The target is carbonyl reductase (NADPH) from Bdelloidea.

Target sequence: MAAQTNKNNSRVALITGGTKGIGFEVARQLAEKGIEVLIGSRDEIKGEIAAEKLASENLPVTYILIDVTNQATIDLAVTEVENAYGRLDILINNSSVSLKEPRPSELTLDIVRTNFEVNFFGAFAVTKAFLPLLRQSSAGRIVNVSSDLASFYFHEKSREPGLHCAYSASKSALNMLTLQLAKDLKEARIKVNACIPGNLTAMDLKTHHGHSIEVATKSIVFLATLPDDGPSGKFFGEDCEEEKW

Starting minibinder: MIIIRLKRKGQKLVVAVRRAGSSEVLALAILRFDRRLTTEEAREIGEAAKPIVRELMGDPDVPIRLQVVD

Predicted starting complex, target first:
Amino acid sequence: MAAQTNKNNSRVALITGGTKGIGFEVARQLAEKGIEVLIGSRDEIKGEIAAEKLASENLPVTYILIDVTNQATIDLAVTEVENAYGRLDILINNSSVSLKEPRPSELTLDIVRTNFEVNFFGAFAVTKAFLPLLRQSSAGRIVNVSSDLASFYFHEKSREPGLHCAYSASKSALNMLTLQLAKDLKEARIKVNACIPGNLTAMDLKTHHGHSIEVATKSIVFLATLPDDGPSGKFFGEDCEEEKW
Amino acid sequence: MIIIRLKRKGQKLVVAVRRAGSSEVLALAILRFDRRLTTEEAREIGEAAKPIVRELMGDPDVPIRLQVVD
């Protein structure tokens, strides 16, 4: 079993929403560093295809079924990771949705609930379920992929009306969870940070444009691989500089 | 050369077909069983898949390598 051969030499990372987009490219980069990477999503066929693409590059990437809105899939994934590795070193909460929104005064509750279900409740549920395995790591890392749209500082300086109110609120909630978990988990030596990924266009992903991909993934990879004296409870921009909440 | 990769995952077998040197997945199937397959059983499935893959590639003589992994 791979878990016994891996326990002493390689860290284990789980990336939700890791089978496409930014999550997939983060998986590639962590695996290139020798980290065992689990890419999670709810679409099993597309997920296995994504994992096979990276395996063809001789990278240690495996697909795992996780729908962040479905607790049963999360619980099964915890069991799978426990059986295979006995621990989790890096959790990247990358699953996200951003629905098209009208201005705030016309926002429907369904749009708000949908954003929160994935961006906050999903990240919370995955984090809570995996905490026992994260506590088995000697240097746990939780990275919450957020947005500059989560920032009160950013919005107070903007003069334009927001068309992302539900999304922004859900990511602000994720930022508060980040801050509180970092304080709670300090004695467990688990670092918890939030970041702003860089932008990727559909064309950048289709063409595998290396510079744009590096910029988009840099902050996530930085926080996932922090040294022991690195930060916790902070918010980082795409340039890996600390941002205001 | 074509690679047929057979990954044993619990009671599932993930079968992926690609050209050597390419990351493009030409075909993928997930087979489910009532127990975990042995390495030899997975290899037997891979051998049985070779004629199908050759027909799909349009080349009855294309070299095919099997890879059984976990």
């Amino acid at each position: 079993m791979a878990a016994q051969t891996n326990k002493n030499n390689s860290r284990v990372a789980l990336i939700t929403g890791g089978t496409k987009g930014i999550g997939f490219e983060v998986a590639r980069q962590l695996a290139e560093k020798g980290i065992e990477v689990l890419i999670g999503s709810r679409d099993e066929i597309k997920g296995e295809i994504a994992a096979e693409k990276l395996a063809s590059e001789n990278l240690p990437v495996t697909y795992i079924l996780i729908d962040v809105t479905n607790q049963a899939t999360i619980d099964l994934a915890v069991t799978e990771v426990e059986n295979a590795y006995g621990r989790l070193d890096i959790l990247i909460n990358n699953s996200s949705v951003s629905l098209k929104e009208p201005r705030p005064s016309e926002l429907t509750l369904d749009i708000v609930r949908t954003n929160f279900e994935v961006n906050f409740f999903g990240a919370f549920a995955v984090t809570k379920a995996f905490l026992p395995l994260l506590r088995q790591s000697s240097a746990g890392r939780i990275v919450n992929v957020s947005s500059d749209l989560a920032s009160f500082y950013f919005h107070e300086k903007s003069r334009e009306p927001g068309l992302h109110c539900a999304y922004s609120a859900s990511k602000s909630a994720l930022n508060m969870l980040t801050l509180q978990l970092a304080k709670d988990l300090k004695e467990a030596r688990i670092k918890v940070n939030a970041c702003i990924p860089g932008n990727l266009t559909a064309m950048d992903l289709k063409t595998h444009h290396g510079h744009s991909i590096e910029v988009a993934t840099k902050s996530i990879v930085f926080l996932a691989t922090l040294p022991d004296d690195g930060p916790s409870g902070k918010f980082f921009g795409e340039d890996c500089e600390e941002e205001k909440w | 050369m074509i690679i047929i990769r057979l990954k044993r995952k619990g009671q599932k077998l993930v079968v992926a077909v690609r050209r050597a040197g390419s990351s493009e997945v030409l075909a993928l199937a997930i087979l489910r069983f009532d127990r975990r397959l042995t390495t030899e059983e997975a290899r037997e499935i891979g051998e049985a898949a070779k004629p199908i893959v050759r027909e799909l590639m349009g080349d009855p003589d294309v070299p095919i390598r099997l890879q059984v992994v976990d």

All structures and binding outcomes here were computed, and none was checked by experiment.

The first mutant paired Arg18→Tyr with Arg32→Lys on the binder, and the predicted effect on binding was unfavorable. Tyr18 rested against target Ser56 as the arginine had, but the shorter Lys32 lost the salt bridge to target Glu44. At target Glu52, binder Lys7 gained a salt bridge while binder Arg5 lost its packing. The starting design remained the baseline.

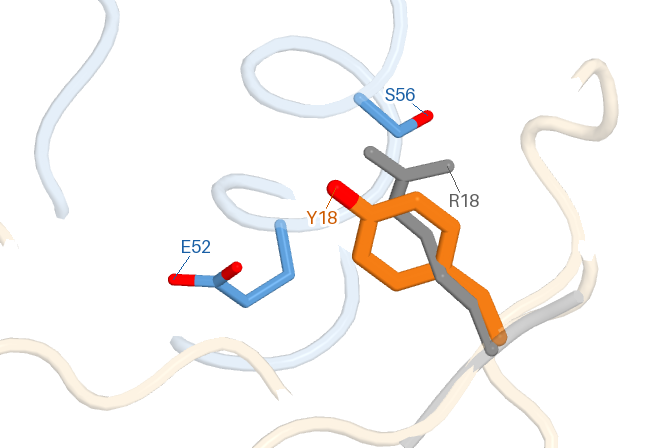
Arg18→Tyr near target Glu52 and Ser56, with the old side chain gray, the new one orange and target residues blue. Throughout, dashed lines are the polar contacts of just the one model drawn; the discussion ignores those that don't recur across predictions.

Ser22→Ala with Arg32→Gln: no real change in predicted binding, and no new baseline. Binder position 22 only grazed target Ser56 either way. Neutral Gln32 gave up the salt bridge to target Glu44, while binder Lys7 again paired with target Glu52. The bridge from position 32 therefore seemed dispensable, or at least replaceable.

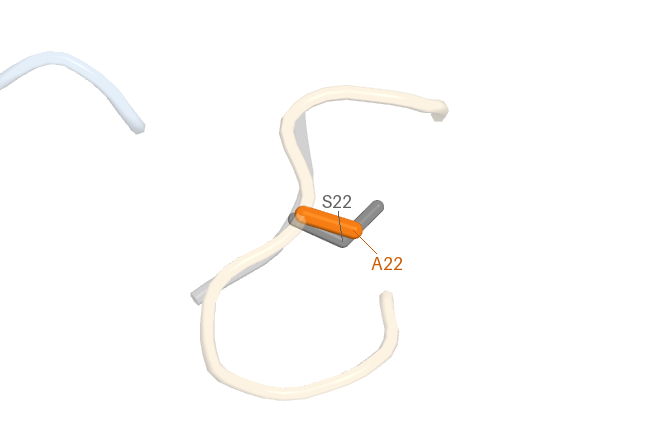
Ser22→Ala, with no target residue close enough to be drawn.

The Lys7→His, Arg18→Met mutant looked like an improvement in the prediction. Lys7, on the binder's first strand, had only brushed target Val61, whereas His7 packed against helical target Glu52 and hydrogen-bonded to it. Met18 kept the contact with target Ser56, and binder Ser23 gained a hydrogen bond to target Glu57, though binder Lys9 lost one to the backbone of target Tyr63. Histidine's polar ring plausibly suited the glutamate, but neither substitution was tested alone. Both entered the baseline.

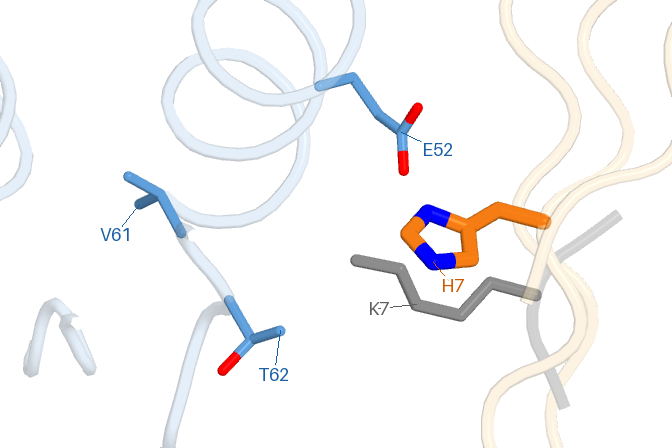
Lys7→His beside target Glu52, Val61 and Thr62.

With Leu28→Val and Val62→Ile, the binder was predicted to hold the target more loosely. Leu28, on the third strand, had lain across target Glu48 and Ile49, but the shorter valine reached only Ile49. Binder position 62 had no lasting target contact in either form, so lost reach at 28 was the likelier cause. Neither was kept.

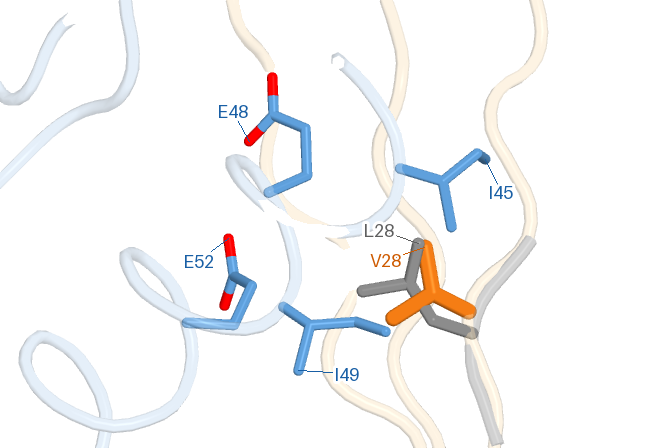
Leu28→Val facing target Ile45, Glu48, Ile49 and Glu52.

For the binder's Leu28→Val, Glu44→Arg mutant, predicted affinity declined sharply, and the baseline stood. Val28 again lost target Glu48, while binder Arg5 picked up target Ala55. Position 44 in the binder's helix made no stable target contact before or after, so the contacts did not explain why this pair fared so much worse than the previous one.

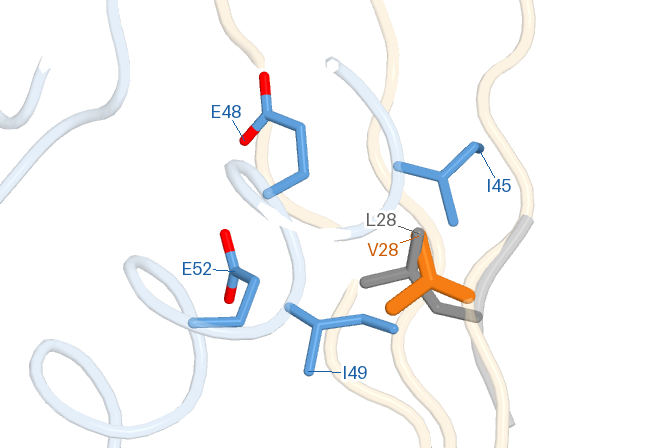
Leu28→Val with target Ile45, Glu48, Ile49 and Glu52.

Lys12→Val with Glu24→Gln amounted to a large predicted setback and was dropped. Lys12, on the binder's second strand, had formed salt bridges with target Glu44 and Glu48, while binder Glu24 had hardly met target Lys53. The mutant could not be placed reliably on the target. Removing a positive charge from between two carboxylates was the more plausible culprit.

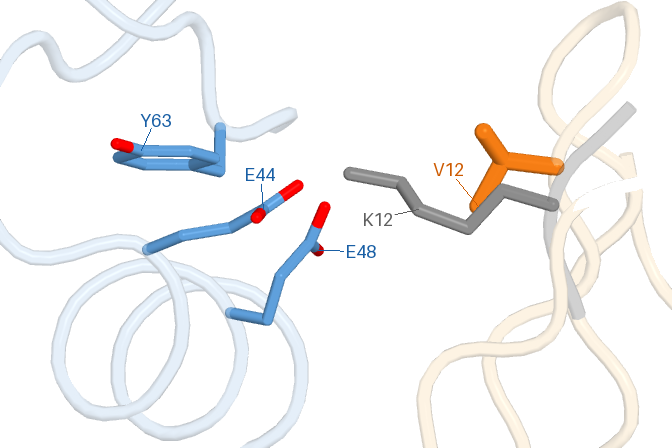
Lys12→Val near target Glu44, Glu48 and Tyr63.

Leu28→Ser and Ile30→Val were evaluated together, and the computed verdict was strongly unfavorable. Binder Leu28 had covered target Glu48 and Ile49, and binder Ile30 had covered target Glu44, Ile45 and Glu48. No trustworthy binding position emerged, perhaps because shrinking both removed too much nonpolar surface from against the target helix. The baseline was unchanged.

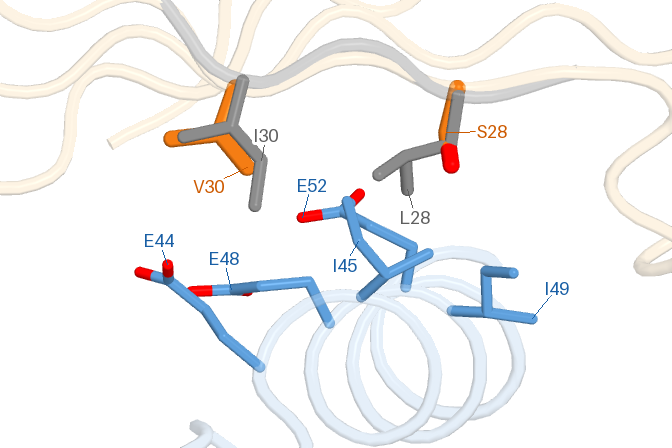
Leu28→Ser and Ile30→Val laid onto the earlier design's pose, with target Glu44, Ile45, Glu48, Ile49 and Glu52.

Val25→Thr with Ile30→Val: a much worse binder by prediction, also discarded. Threonine put a hydroxyl where the binder's loop valine had packed against target Ile49, and Val30 offered the target helix one carbon fewer. Again the complex could not be modelled with confidence. Two such results sharing Val30 cast suspicion on it, although each had a second substitution.

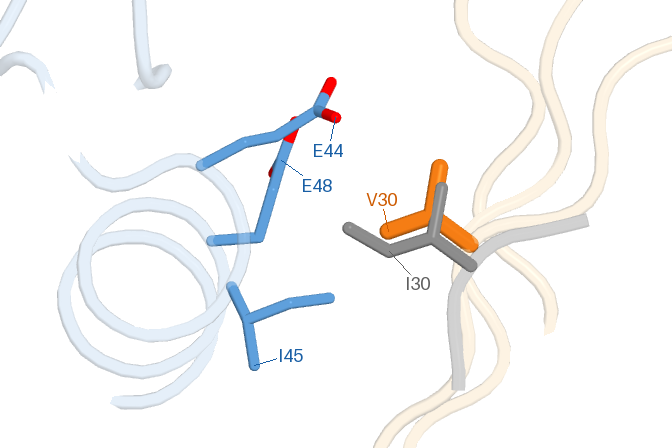
Ile30→Val beside target Glu44, Ile45 and Glu48.

The Lys9→Met, Leu28→Ile mutant looked like a step backward in the model and was set aside. Binder Lys9 had packed against target Glu48 and formed a salt bridge with it, whereas uncharged Met9 only skimmed target Glu48 and Thr62. Ile28 preserved both of leucine's contacts, which pointed toward position 9 as the source of the loss.

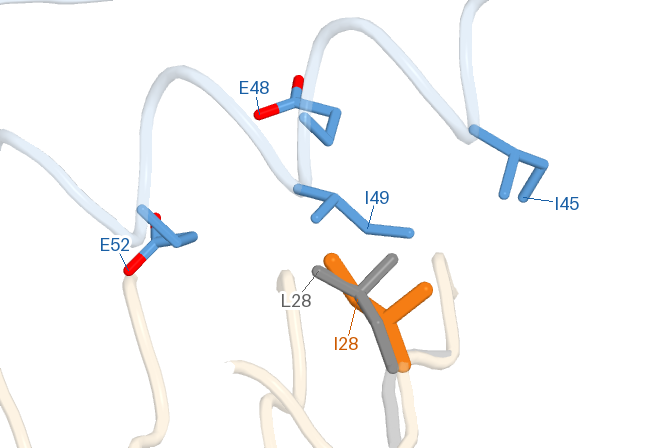
Leu28→Ile facing target Ile45, Glu48, Ile49 and Glu52.

As for Arg5→Tyr with His7→Tyr, the binder was expected to attach far more loosely, so the baseline stayed. Binder Arg5 had made a salt bridge to target Glu52 and leaned on target Ser56, and binder His7 had hydrogen-bonded to the same glutamate. Two bulky, neutral rings probably could not reproduce that arrangement, and no dependable pose was found.

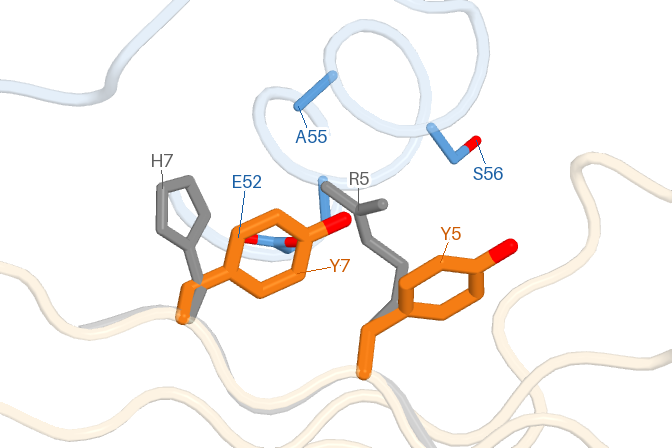
Arg5→Tyr and His7→Tyr laid onto the earlier design's pose, with target Glu52, Ala55 and Ser56.

For the Lys9→Trp, Met18→Asn mutant, predicted affinity improved greatly. Binder position 9 gave up its salt bridge to target Glu48 and reached a new patch, packing against target Leu38, Thr62, Ala84, Tyr85 and Glu80. It also hydrogen-bonded to Glu80. An indole offers both a broad nonpolar face and an NH donor, which may explain why it helped where methionine had not.

Asn18 kept only a faint contact with target Ser56. Binder Arg5 added a hydrogen bond to the backbone of target Glu52, and binder His7 added one to target Thr62, while binder Leu28 and Ile30 slipped off target Ile49 and Ile45, respectively. Tryptophan was the likely driver, though it was not isolated. Both substitutions joined the baseline.

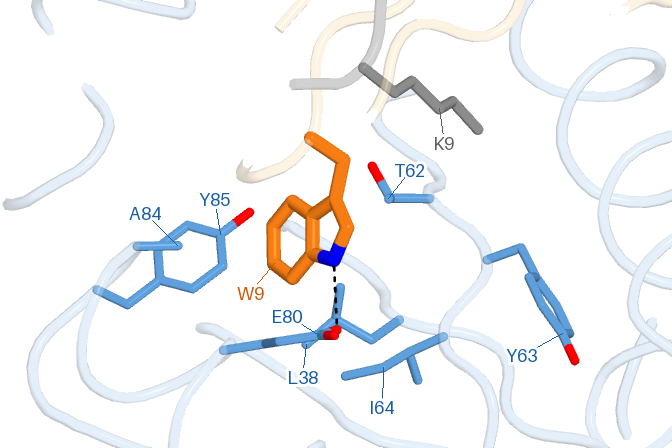
Lys9→Trp among target Leu38, Thr62, Tyr63, Ile64, Glu80, Ala84 and Tyr85.

Leu28→Ala with Asp70→Ile came out as a predicted setback and was not kept. Alanine lost leucine's remaining contact, with target Glu48. The binder's last residue merely traded a glancing contact with target Lys7 for others with target Glu36, Thr62 and Tyr85. Position 28 apparently still needed its length.

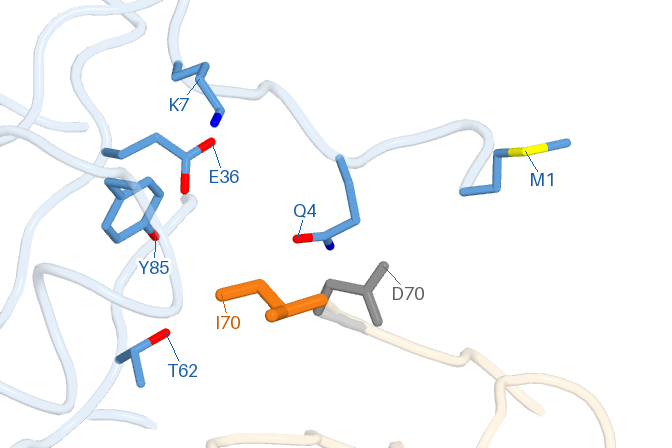
Asp70→Ile near target Lys7, Glu36, Thr62 and Tyr85.

When Arg5→Pro and Asn18→Gln were evaluated, the prediction was heavily unfavorable, and both were dropped. Pro5 lost arginine's salt bridge and backbone hydrogen bond to target Glu52, along with its packing against target Ala55 and Ser56. Lacking a backbone NH, proline may also have disturbed the strand. Gln18 stayed marginal, and hydrogen bonds from binder His7 to target Thr62 and from binder Gln67 to target Asn58 disappeared.

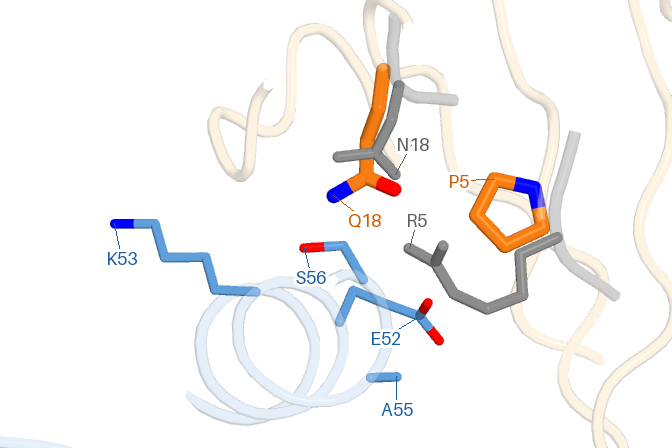
Arg5→Pro and Asn18→Gln with target Glu52, Lys53, Ala55 and Ser56.

Ile30→Ala with Asp70→Thr: a far weaker binder in the model, leaving the baseline in place. Binder Ile30 had packed against target Glu44 and Glu48, but alanine held neither, and Thr70 had no persistent contact. Binder Arg5 and His7 also lost part of their hold on target Glu52, suggesting that Ile30 had helped seat the whole sheet.

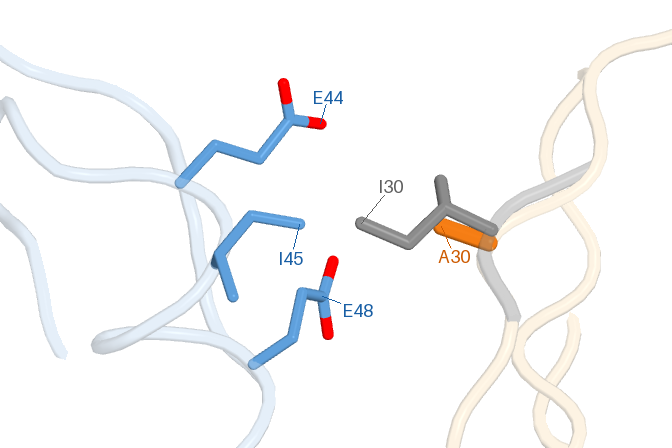
Ile30→Ala beside target Glu44, Ile45 and Glu48.

The Arg8→Gln, Ala16→Val mutant looked like a long step backward in predicted binding and was rejected. Binder position 8 made no regular target contact either way, and Val16 packed against target Glu52 as alanine had. However, binder Arg5 lost its hydrogen bond to that residue's backbone, and binder His7 lost its packing there and its bond to target Thr62. The branched valine may have crowded the site, though the lost charge at position 8 could also have mattered.

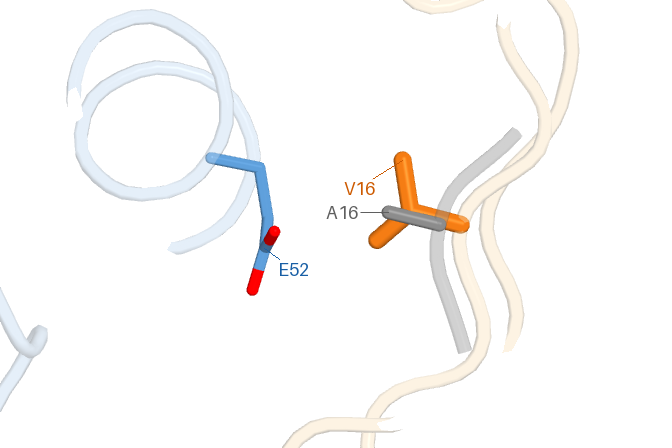
Ala16→Val against target Glu52.

The best design overall differed from the start by Lys7→His, Lys9→Trp and Arg18→Asn. It was predicted to bind far better, with a confidently modelled interface.

Final sequence: MIIIRLHRWGQKLVVAVNRAGSSEVLALAILRFDRRLTTEEAREIGEAAKPIVRELMGDPDVPIRLQVVD

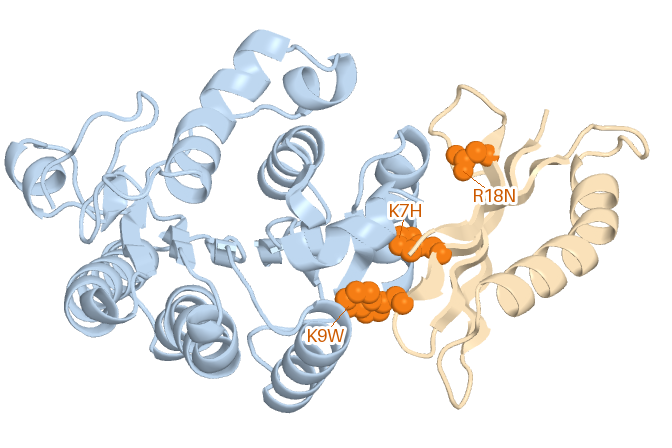
The final complex, with the target pale blue, the binder pale orange and side chains that differ from the start as orange spheres.

The predictions favored a binder sheet laid along the target's acidic helix, with binder Arg5 and His7 supplying charge and hydrogen bonds at target Glu52, and binder Lys12 pairing with target Glu48. They also favored a large aromatic donor at binder position 9, reaching target Leu38, Thr62, Glu80, Ala84 and Tyr85. Binder positions 28 and 30 did best with full-sized aliphatic side chains against target Glu44 and Glu48, alongside a nonpolar residue at 25 and a small one at 16. Binder positions 18, 22 and 32 appeared more forgiving.

Since every substitution came paired with another, these preferences remained inferences. The predictions argued against shortening binder Leu28 or Ile30, removing the positive charge at 5 or 12, and adding bulk beside target Glu52.